User: How does this starting nanobody sit on its target, mycobactin synthase protein K from Mycobacteriaceae?

Target: MIGSWHGTDGGYLELYWAAKDLISHYYDADPYDLGLHAAIADLSKVNRGFGPLLLPRIVASVFANEPRCRRIMFDPDHRNTATRRLCEWAGCKFLGEHDTTNRRMALYALEAPTTAA

Starting design: QVQLVESGGGLVQAGDSLTLSCAASGRTYIIRIVGWFRQHPGKEREFVASIDGLFGNTYYADSVKGRFTISRDDVKNMVYLQMNSLKPEDTAVYYCAAGVRAGTGRTTEEYDYWGQGTQVTVSS

Computed backbone of the complex, before any changes:
């Protein structure tokens, strides 16, 4: 785990090396892939404005601060429709549903924008 | 359901500047890309500019590069088109459009919601 943050409203954010996490067993992980867990205590805060207000800022910060990272991984529970819709909105590649030891996850990869842009 | 309303059009002189605004309401959190198109009399709508909601990339038609700037205020659900150094050729009805999928936004087929348009007239 690289770091975590806990908000005063009960939300939290966790950033970790995906290649060292259990999800690396379910796709061809790159050593610099990063995984992102986020929990929001009040969903109305993420559904205001154009798209989710928080995700673009987090994603931009991650790719800027770790240039070797080419992908951000998300592994919501398969029943977490809100997070899955967020992944689809972001244009993540869907890497399937997988049974782990304690849950069934839906695995998504968000690719970094091309540097040629 | 998303609703888009353009404003800020009008009559200006060549060389002037003008700012168009697009106000979005409804299910705005599904919007991934917003663009501006324009329609000259008797012609099809043509691409002007677009902005991506996730990475913030912007795209411009060659005819407006360096003169027009697209920007957004995600909290206010507003998209702006700053138009500088206006020419008579910029005279058109300008449309705001919103799409729910990733893309450069250069084609009308990428957009799911359209405003009613605002007239911009540039006199020589």
């Amino acid at each position: 785990m690289i770091g975590s943050w806990h908000g005063t409203d009960g939300g939290y954010l966790e950033l970790y090396w995906a290649a060292k996490d259990l999800i690396s067993h379910y796709y061809d992980a790159d050593p610099y892939d990063l995984g992102l867990h986020a929990a929001i205590a009040d969903l109305s805060k993420v559904n205001r404005g154009f798209g989710p207000l928080l995700l673009p800022r987090i994603v931009a910060s991650v790719f800027a601060n770790e240039p070797r990272c080419r992908r951000i991984m998300f592994d919501p529970d398969h029943r977490n429709t809100a997070t899955r819709r967020l992944c689809e909105w972001a244009g993540c590649k869907f890497l399937g549903e997988h049974d782990t030891t304690n849950r069934r996850m839906a695995l998504y990869a968000l690719e970094a924008p091309t540097t040629a842009a | 359901q998303v609703q888009l309303v353009e404003s800020g059009g009008g009559l200006v002189q060549a060389g002037d500047s003008l700012t168009l605004s697009c106000a979005a309401s409804g299910r705005t959190y599904i919007i991934r890309i917003v663009g501006w198109f324009r329609q000259h009399p008797g012609k099809e709508r043509e691409f002007v500019a677009s902005i991506d909601g996730l990475f913030g990339n912007t795209y411009y038609a060659d005819s407006v590069k360096g003169r027009f700037t697209i920007s957004r205020d995600d909290v206010k659900n507003m998209v702006y088109l700053q138009m500088n150094s206006l020419k008579p050729e910029d005279t058109a009805v300008y449309y705001c459009a919103a799409g729910v999928r990733a893309g450069t936004g250069r084609t009308t087929e990428e957009y799911d919601y359209w405003g009613q348009g605002t007239q911009v007239t540039v006199s020589s």

Model: It has no reliably predicted position on the target, so its contacts are unknown. All structures and binding outcomes here come from computation, not experiment. Numbering runs sequentially along each chain rather than by an antibody scheme. Edits are made to the working design, meaning the best binder so far.

User: What does G53E+L54T in CDR2 do?

Model: Predicted binding is reduced. The edits add a negative charge and replace leucine with a smaller, polar residue, but there is no dependable pose to explain the loss.

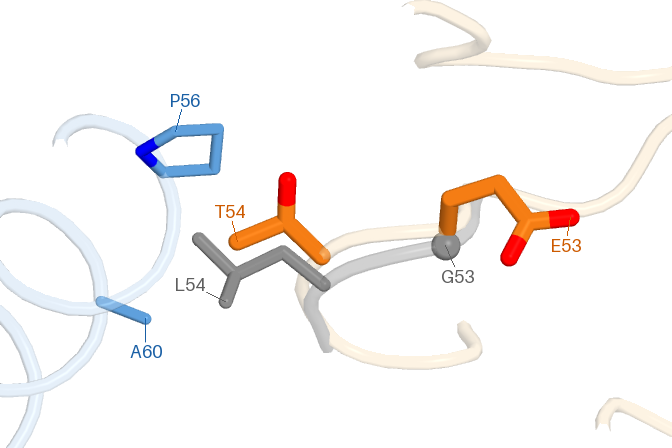
G53E+L54T near target P56 and A60, with the old binder laid onto the new pose, old side chains in gray, new ones in orange and target residues in blue. In every panel, a dashed line is a polar contact in that particular model; only those that persist from model to model count as bonds in the text.

User: And T28H in CDR1, paired as T28H+L54K?

Model: This variant scores below the start. Lysine puts a charge where a hydrophobic side chain was, though what it faces is uncertain.

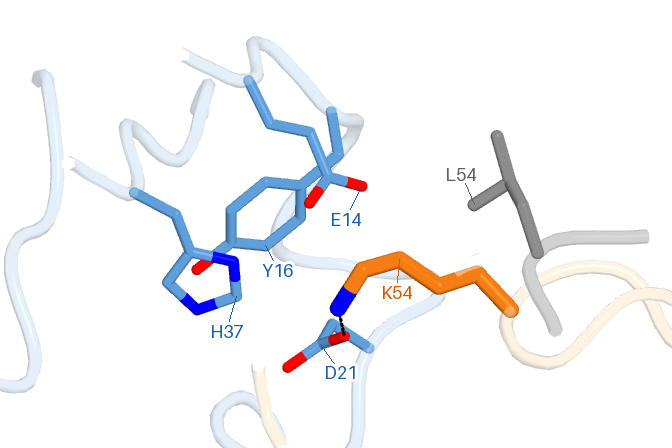
L54K near target E14, Y16, D21 and H37, with the old binder laid onto the new pose.

User: What about I31V+R32Y, both in CDR1?

Model: Shortening isoleucine while trading arginine for an aromatic ring reduces predicted binding. The binder's placement remains unresolved.

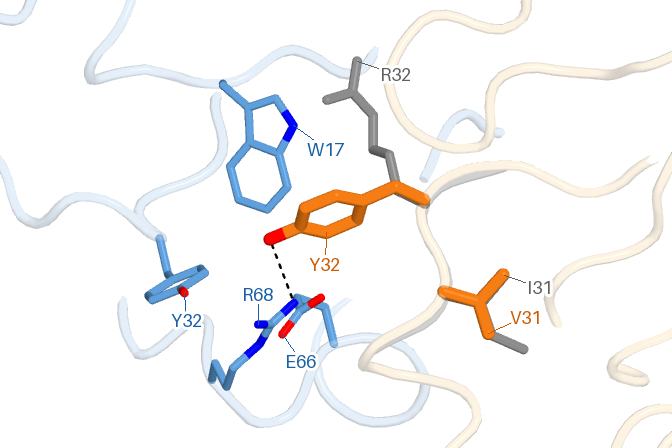
I31V+R32Y near target W17, Y32, E66 and R68, with the old binder overlaid on the new pose.

User: Y29G+F55I removes an aromatic ring from each of CDR1 and CDR2. How does it fare?

Model: It scores below the working design. Glycine may loosen CDR1, but no trustworthy contacts support that idea.

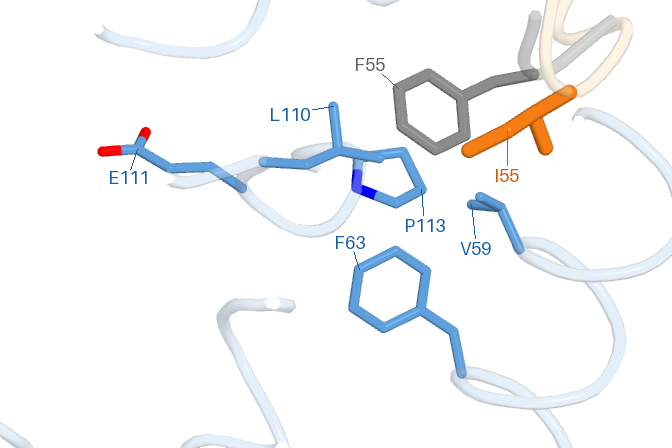
F55I with target V59, F63, L110, E111 and P113.

User: What happens with Y29V+I31N?

Model: Predicted binding is reduced. CDR1 gives up nonpolar surface, although the pose is too uncertain to say whether that is why.

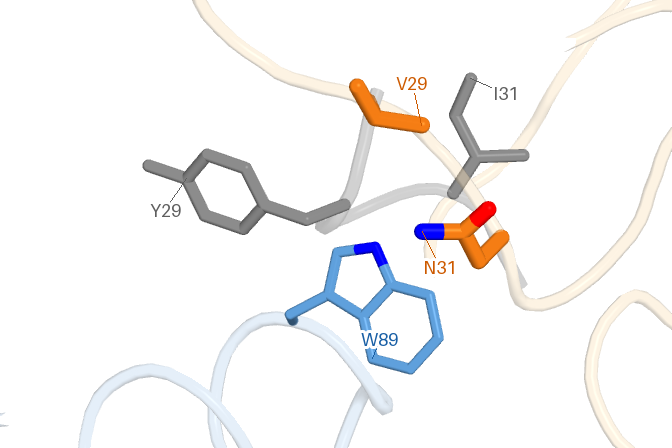
Y29V+I31N near target W89, with the old binder laid onto the new pose.

User: And adding hydrophobic bulk to CDR2 with G53L+L54F?

Model: The variant scores below the start, and the larger side chains bring no settled pose.

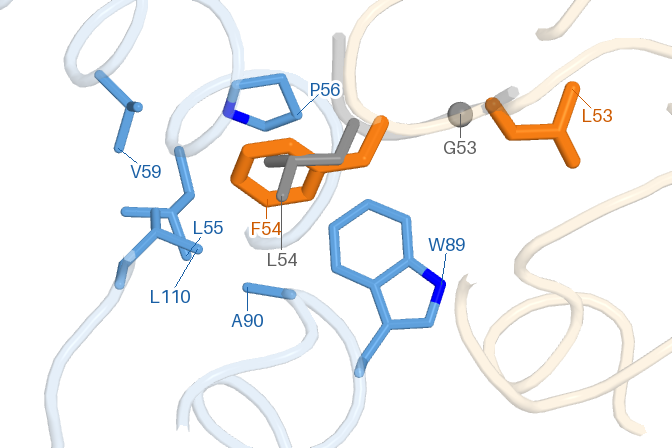
G53L+L54F with target L55, P56, V59, W89, A90 and L110.

User: How does I31V+F55T compare?

Model: With both side chains smaller, predicted binding is reduced. There is again no reliable interface to interpret.

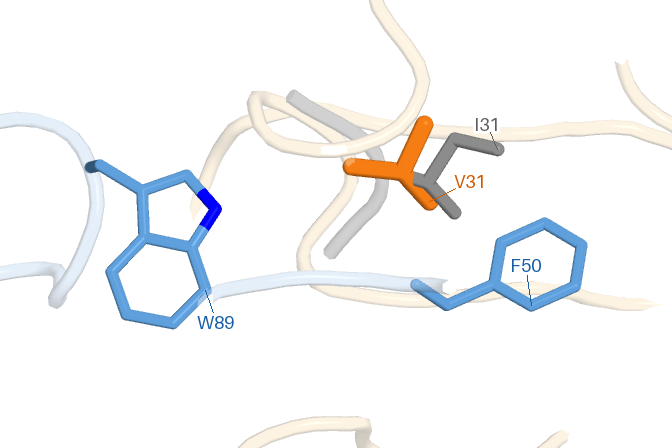
I31V with target F50 and W89.

User: What about Y29D+I33V in CDR1?

Model: An acid at 29 together with a shorter side chain at 33 scores below the start, and the placement stays unclear.

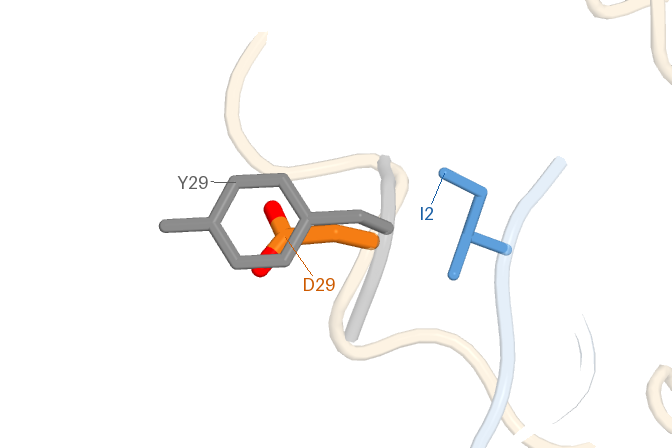
Y29D near target I2, with the old binder overlaid on the new pose.

User: And the opposite charge, in Y29R+F55V?

Model: This also reduces predicted binding and gives no dependable pose. The starting sequence remains the working design.

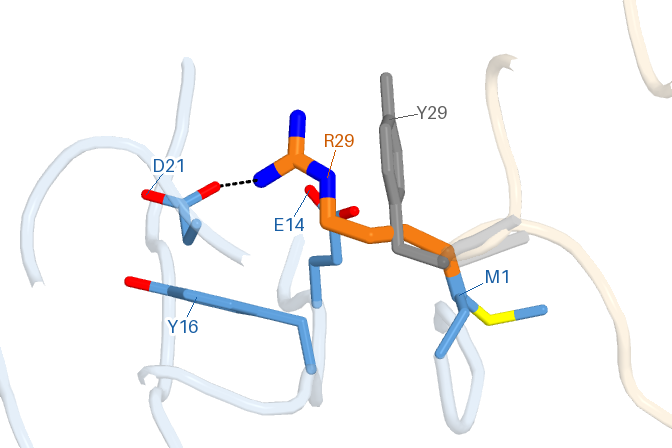
Y29R near target M1, E14, Y16 and D21, with the old binder laid onto the new pose.

User: What does L54M+F55W do?

Model: Neither old residue has an assignable contact. Predicted binding is greatly improved, and this becomes the working design.

The binder now takes a well-defined pose. Its M54 lies against target P56, V59, W89 and A90, while its W55 meets target V59, F63, L110 and P113. These residues form a hydrophobic patch, largely on helices. Flexible, unbranched methionine probably adapts to one part while the broad indole covers the other. The edits arrive together, so neither can take the credit alone.

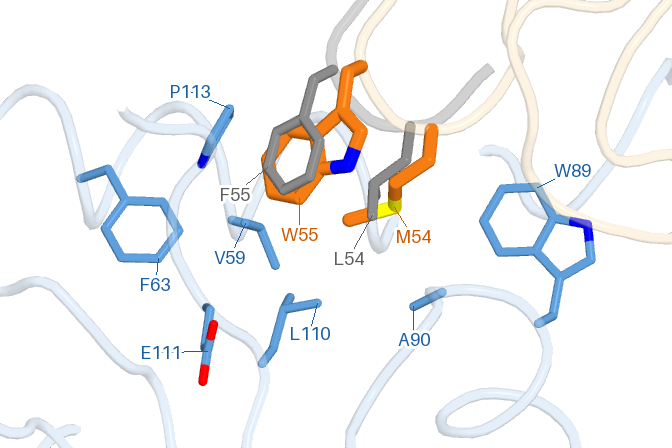
L54M+F55W with target V59, F63, W89, A90, L110 and P113.

User: From there, how does I30L+R32V fare?

Model: Binder I30 only grazes target W89, whereas binder R32 rests against that tryptophan and hydrogen-bonds to its backbone. The variant scores far below the working design and has no reliable pose. Valine lacks arginine's reach and side-chain hydrogen-bond donors, which is a plausible cause, though the edit is not isolated.

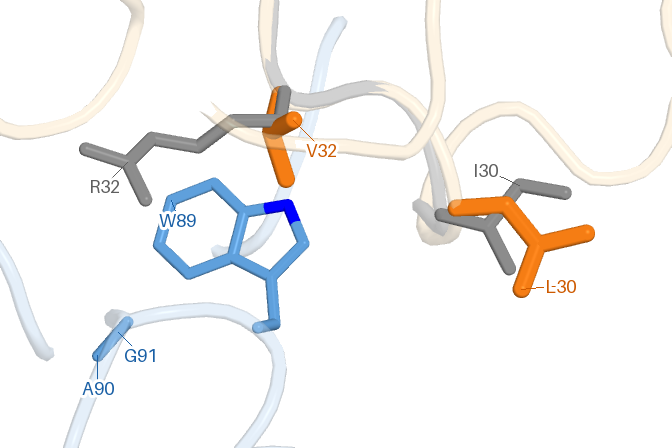
I30L+R32V near target W89, A90 and G91, with the variant laid onto the earlier design's pose.

User: What about R32P+G53W?

Model: Binder R32 has those same contacts, and binder G53 lightly brushes target P56 and W89. The modelled interface deteriorates sharply, leaving the placement uncertain. Proline cannot supply arginine's hydrogen bond and may distort CDR1, while tryptophan may be too bulky at 53.

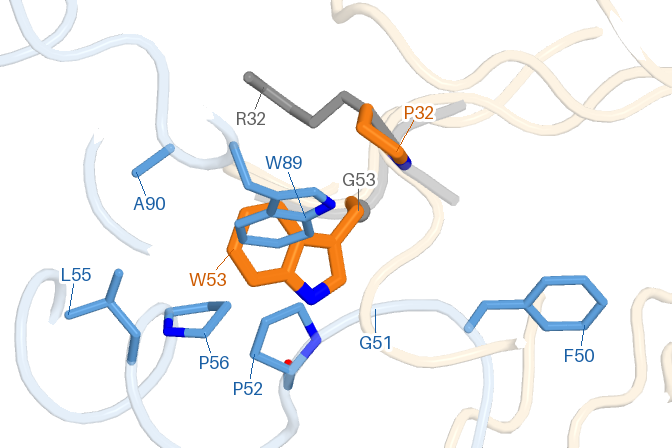
R32P+G53W near target F50, P52, P56 and W89, with the variant overlaid on the earlier design's pose.

User: And I30L+G53M?

Model: Both old residues make only marginal contact, I30 with target W89 and G53 with target P56 and W89. This variant scores above the working design, and both edits are carried forward.

Binder L30 still just grazes target W89, but binder M53 now packs against F50 in a target loop. Elsewhere, binder Y29 loses its packing with target N47. The new contact with the aromatic ring may outweigh that loss, with methionine fitting where a branched or rigid side chain might not, but a contribution from I30L cannot be excluded.

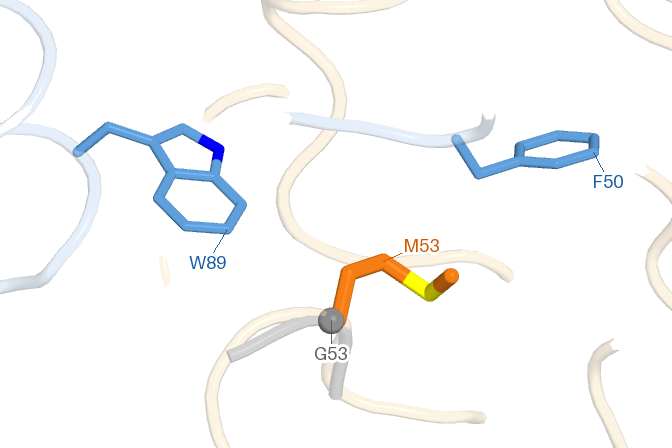
G53M with target F50 and W89.

User: What happens with Y29R+M54F?

Model: Binder Y29 now skims target N47, G49, G51, P52 and W89, and binder M54 sits against target P56, V59, W89 and A90. Predicted binding is greatly reduced, and no clear pose remains. A rigid ring may fit poorly in methionine's place, or the new charge at 29 may be unfavorable. Neither edit is kept.

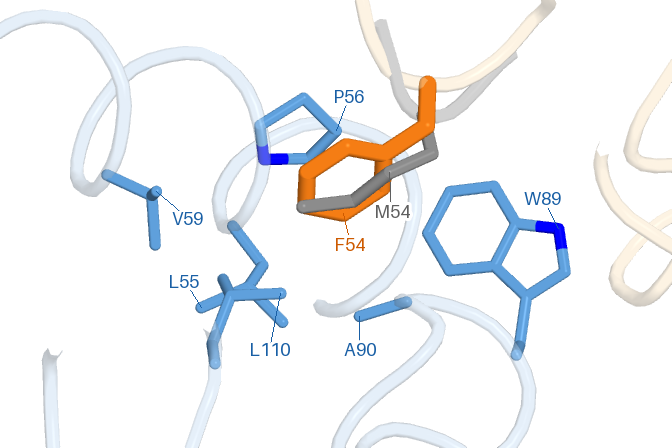
M54F with target L55, P56, V59, W89, A90 and L110.

User: How about T28A+L30I, which restores the original isoleucine?

Model: Binder T28 hydrogen-bonds to the backbone of target G49 and shares a backbone-to-backbone bond with target G51. Binder L30 has only slight contact with target W89. The modelled interface improves, making this the working design.

Binder A28 keeps the bond to target G51 but gives up the one to G49, and binder I30 touches target W89 just as lightly. Binder Y29 regains its packing with target N47. CDR1 may settle better against the target loop, though which edit allows that is unresolved.

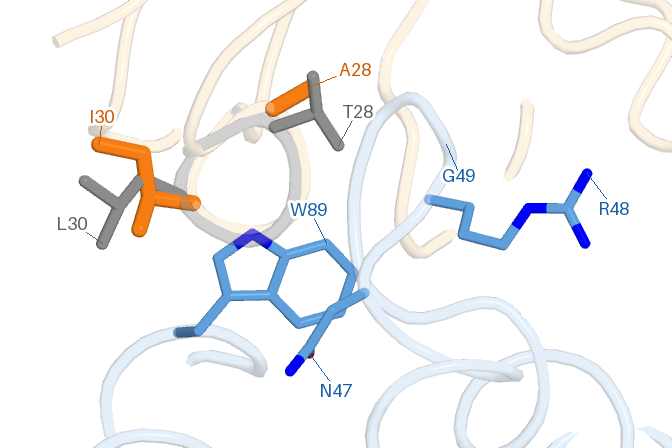
T28A+L30I with target N47, R48, G49 and W89.

User: What does Y29W+R32N do?

Model: Binder Y29 lies against target N47 and bonds backbone to backbone with target G49, while binder R32 still packs and hydrogen-bonds with target W89. The variant scores far below the working design, and its pose is unreliable. Asparagine may be too short to replace arginine, and tryptophan may crowd the target loop.

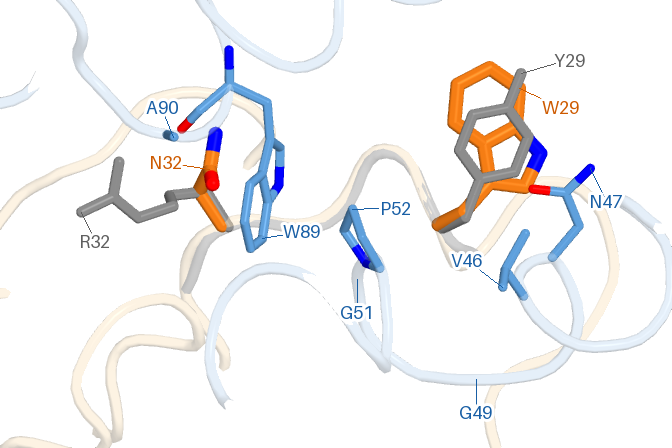
Y29W+R32N near target N47, G49, G51 and W89, with the variant laid onto the earlier design's pose.

User: And I31L+R32Y?

Model: Binder I31 packs against target F50, and its backbone hydrogen-bonds to target W89, the residue that binder R32 also holds. Predicted binding is sharply reduced, with no dependable contacts, so the working design stays. Leucine's different branching could disturb the fit at target F50, and tyrosine may not reproduce arginine's hydrogen bond.

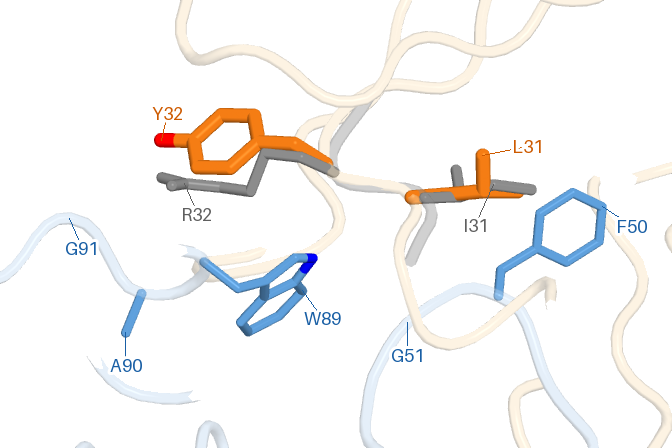
I31L+R32Y near target F50, G51, W89, A90 and G91, with the variant overlaid on the earlier design's pose.

User: Which design comes out best overall?

Model: The one carrying T28A+G53M+L54M+F55W. It scores far above the start and has a confidently modelled interface.

Final design: QVQLVESGGGLVQAGDSLTLSCAASGRAYIIRIVGWFRQHPGKEREFVASIDMMWGNTYYADSVKGRFTISRDDVKNMVYLQMNSLKPEDTAVYYCAAGVRAGTGRTTEEYDYWGQGTQVTVSS

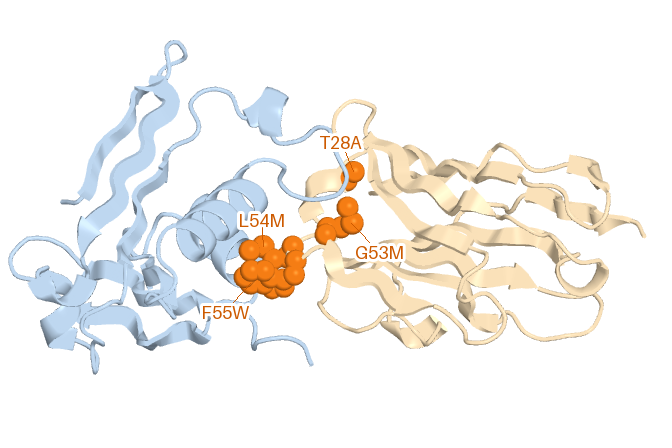
The whole final complex, with the target in pale blue, the binder in pale orange and the side chains that differ from the start as orange spheres.

User: What does this target want from a binder?

Model: The predictions favor covering two hydrophobic features. One is the patch of target P56, V59, F63, W89, A90, L110 and P113, met by a flexible methionine at binder position 54 and a broad tryptophan at 55. The other is target F50, surrounded by the binder's nonpolar A24, I31, V34, M53 and V79.

They also favor CDR1 lying close to the target, with a small residue at 28 and tyrosine at 29 bonding through their backbones to target G51 and G49, and a long arginine at 32 reaching target W89. The framework contributes too: binder R72 and N77 hydrogen-bond to the backbones of target F50 and R48 respectively, and binder D74 forms a salt bridge with target R57.

Every variant replacing binder Y29, I31 or R32 has reduced predicted binding. So do those with glutamate, leucine or tryptophan at 53, threonine, lysine or phenylalanine at 54, or a smaller, nonaromatic residue at 55. These are the changes the predictions suggest avoiding, though each comes paired with another edit, and many appear only in a binder without a settled pose.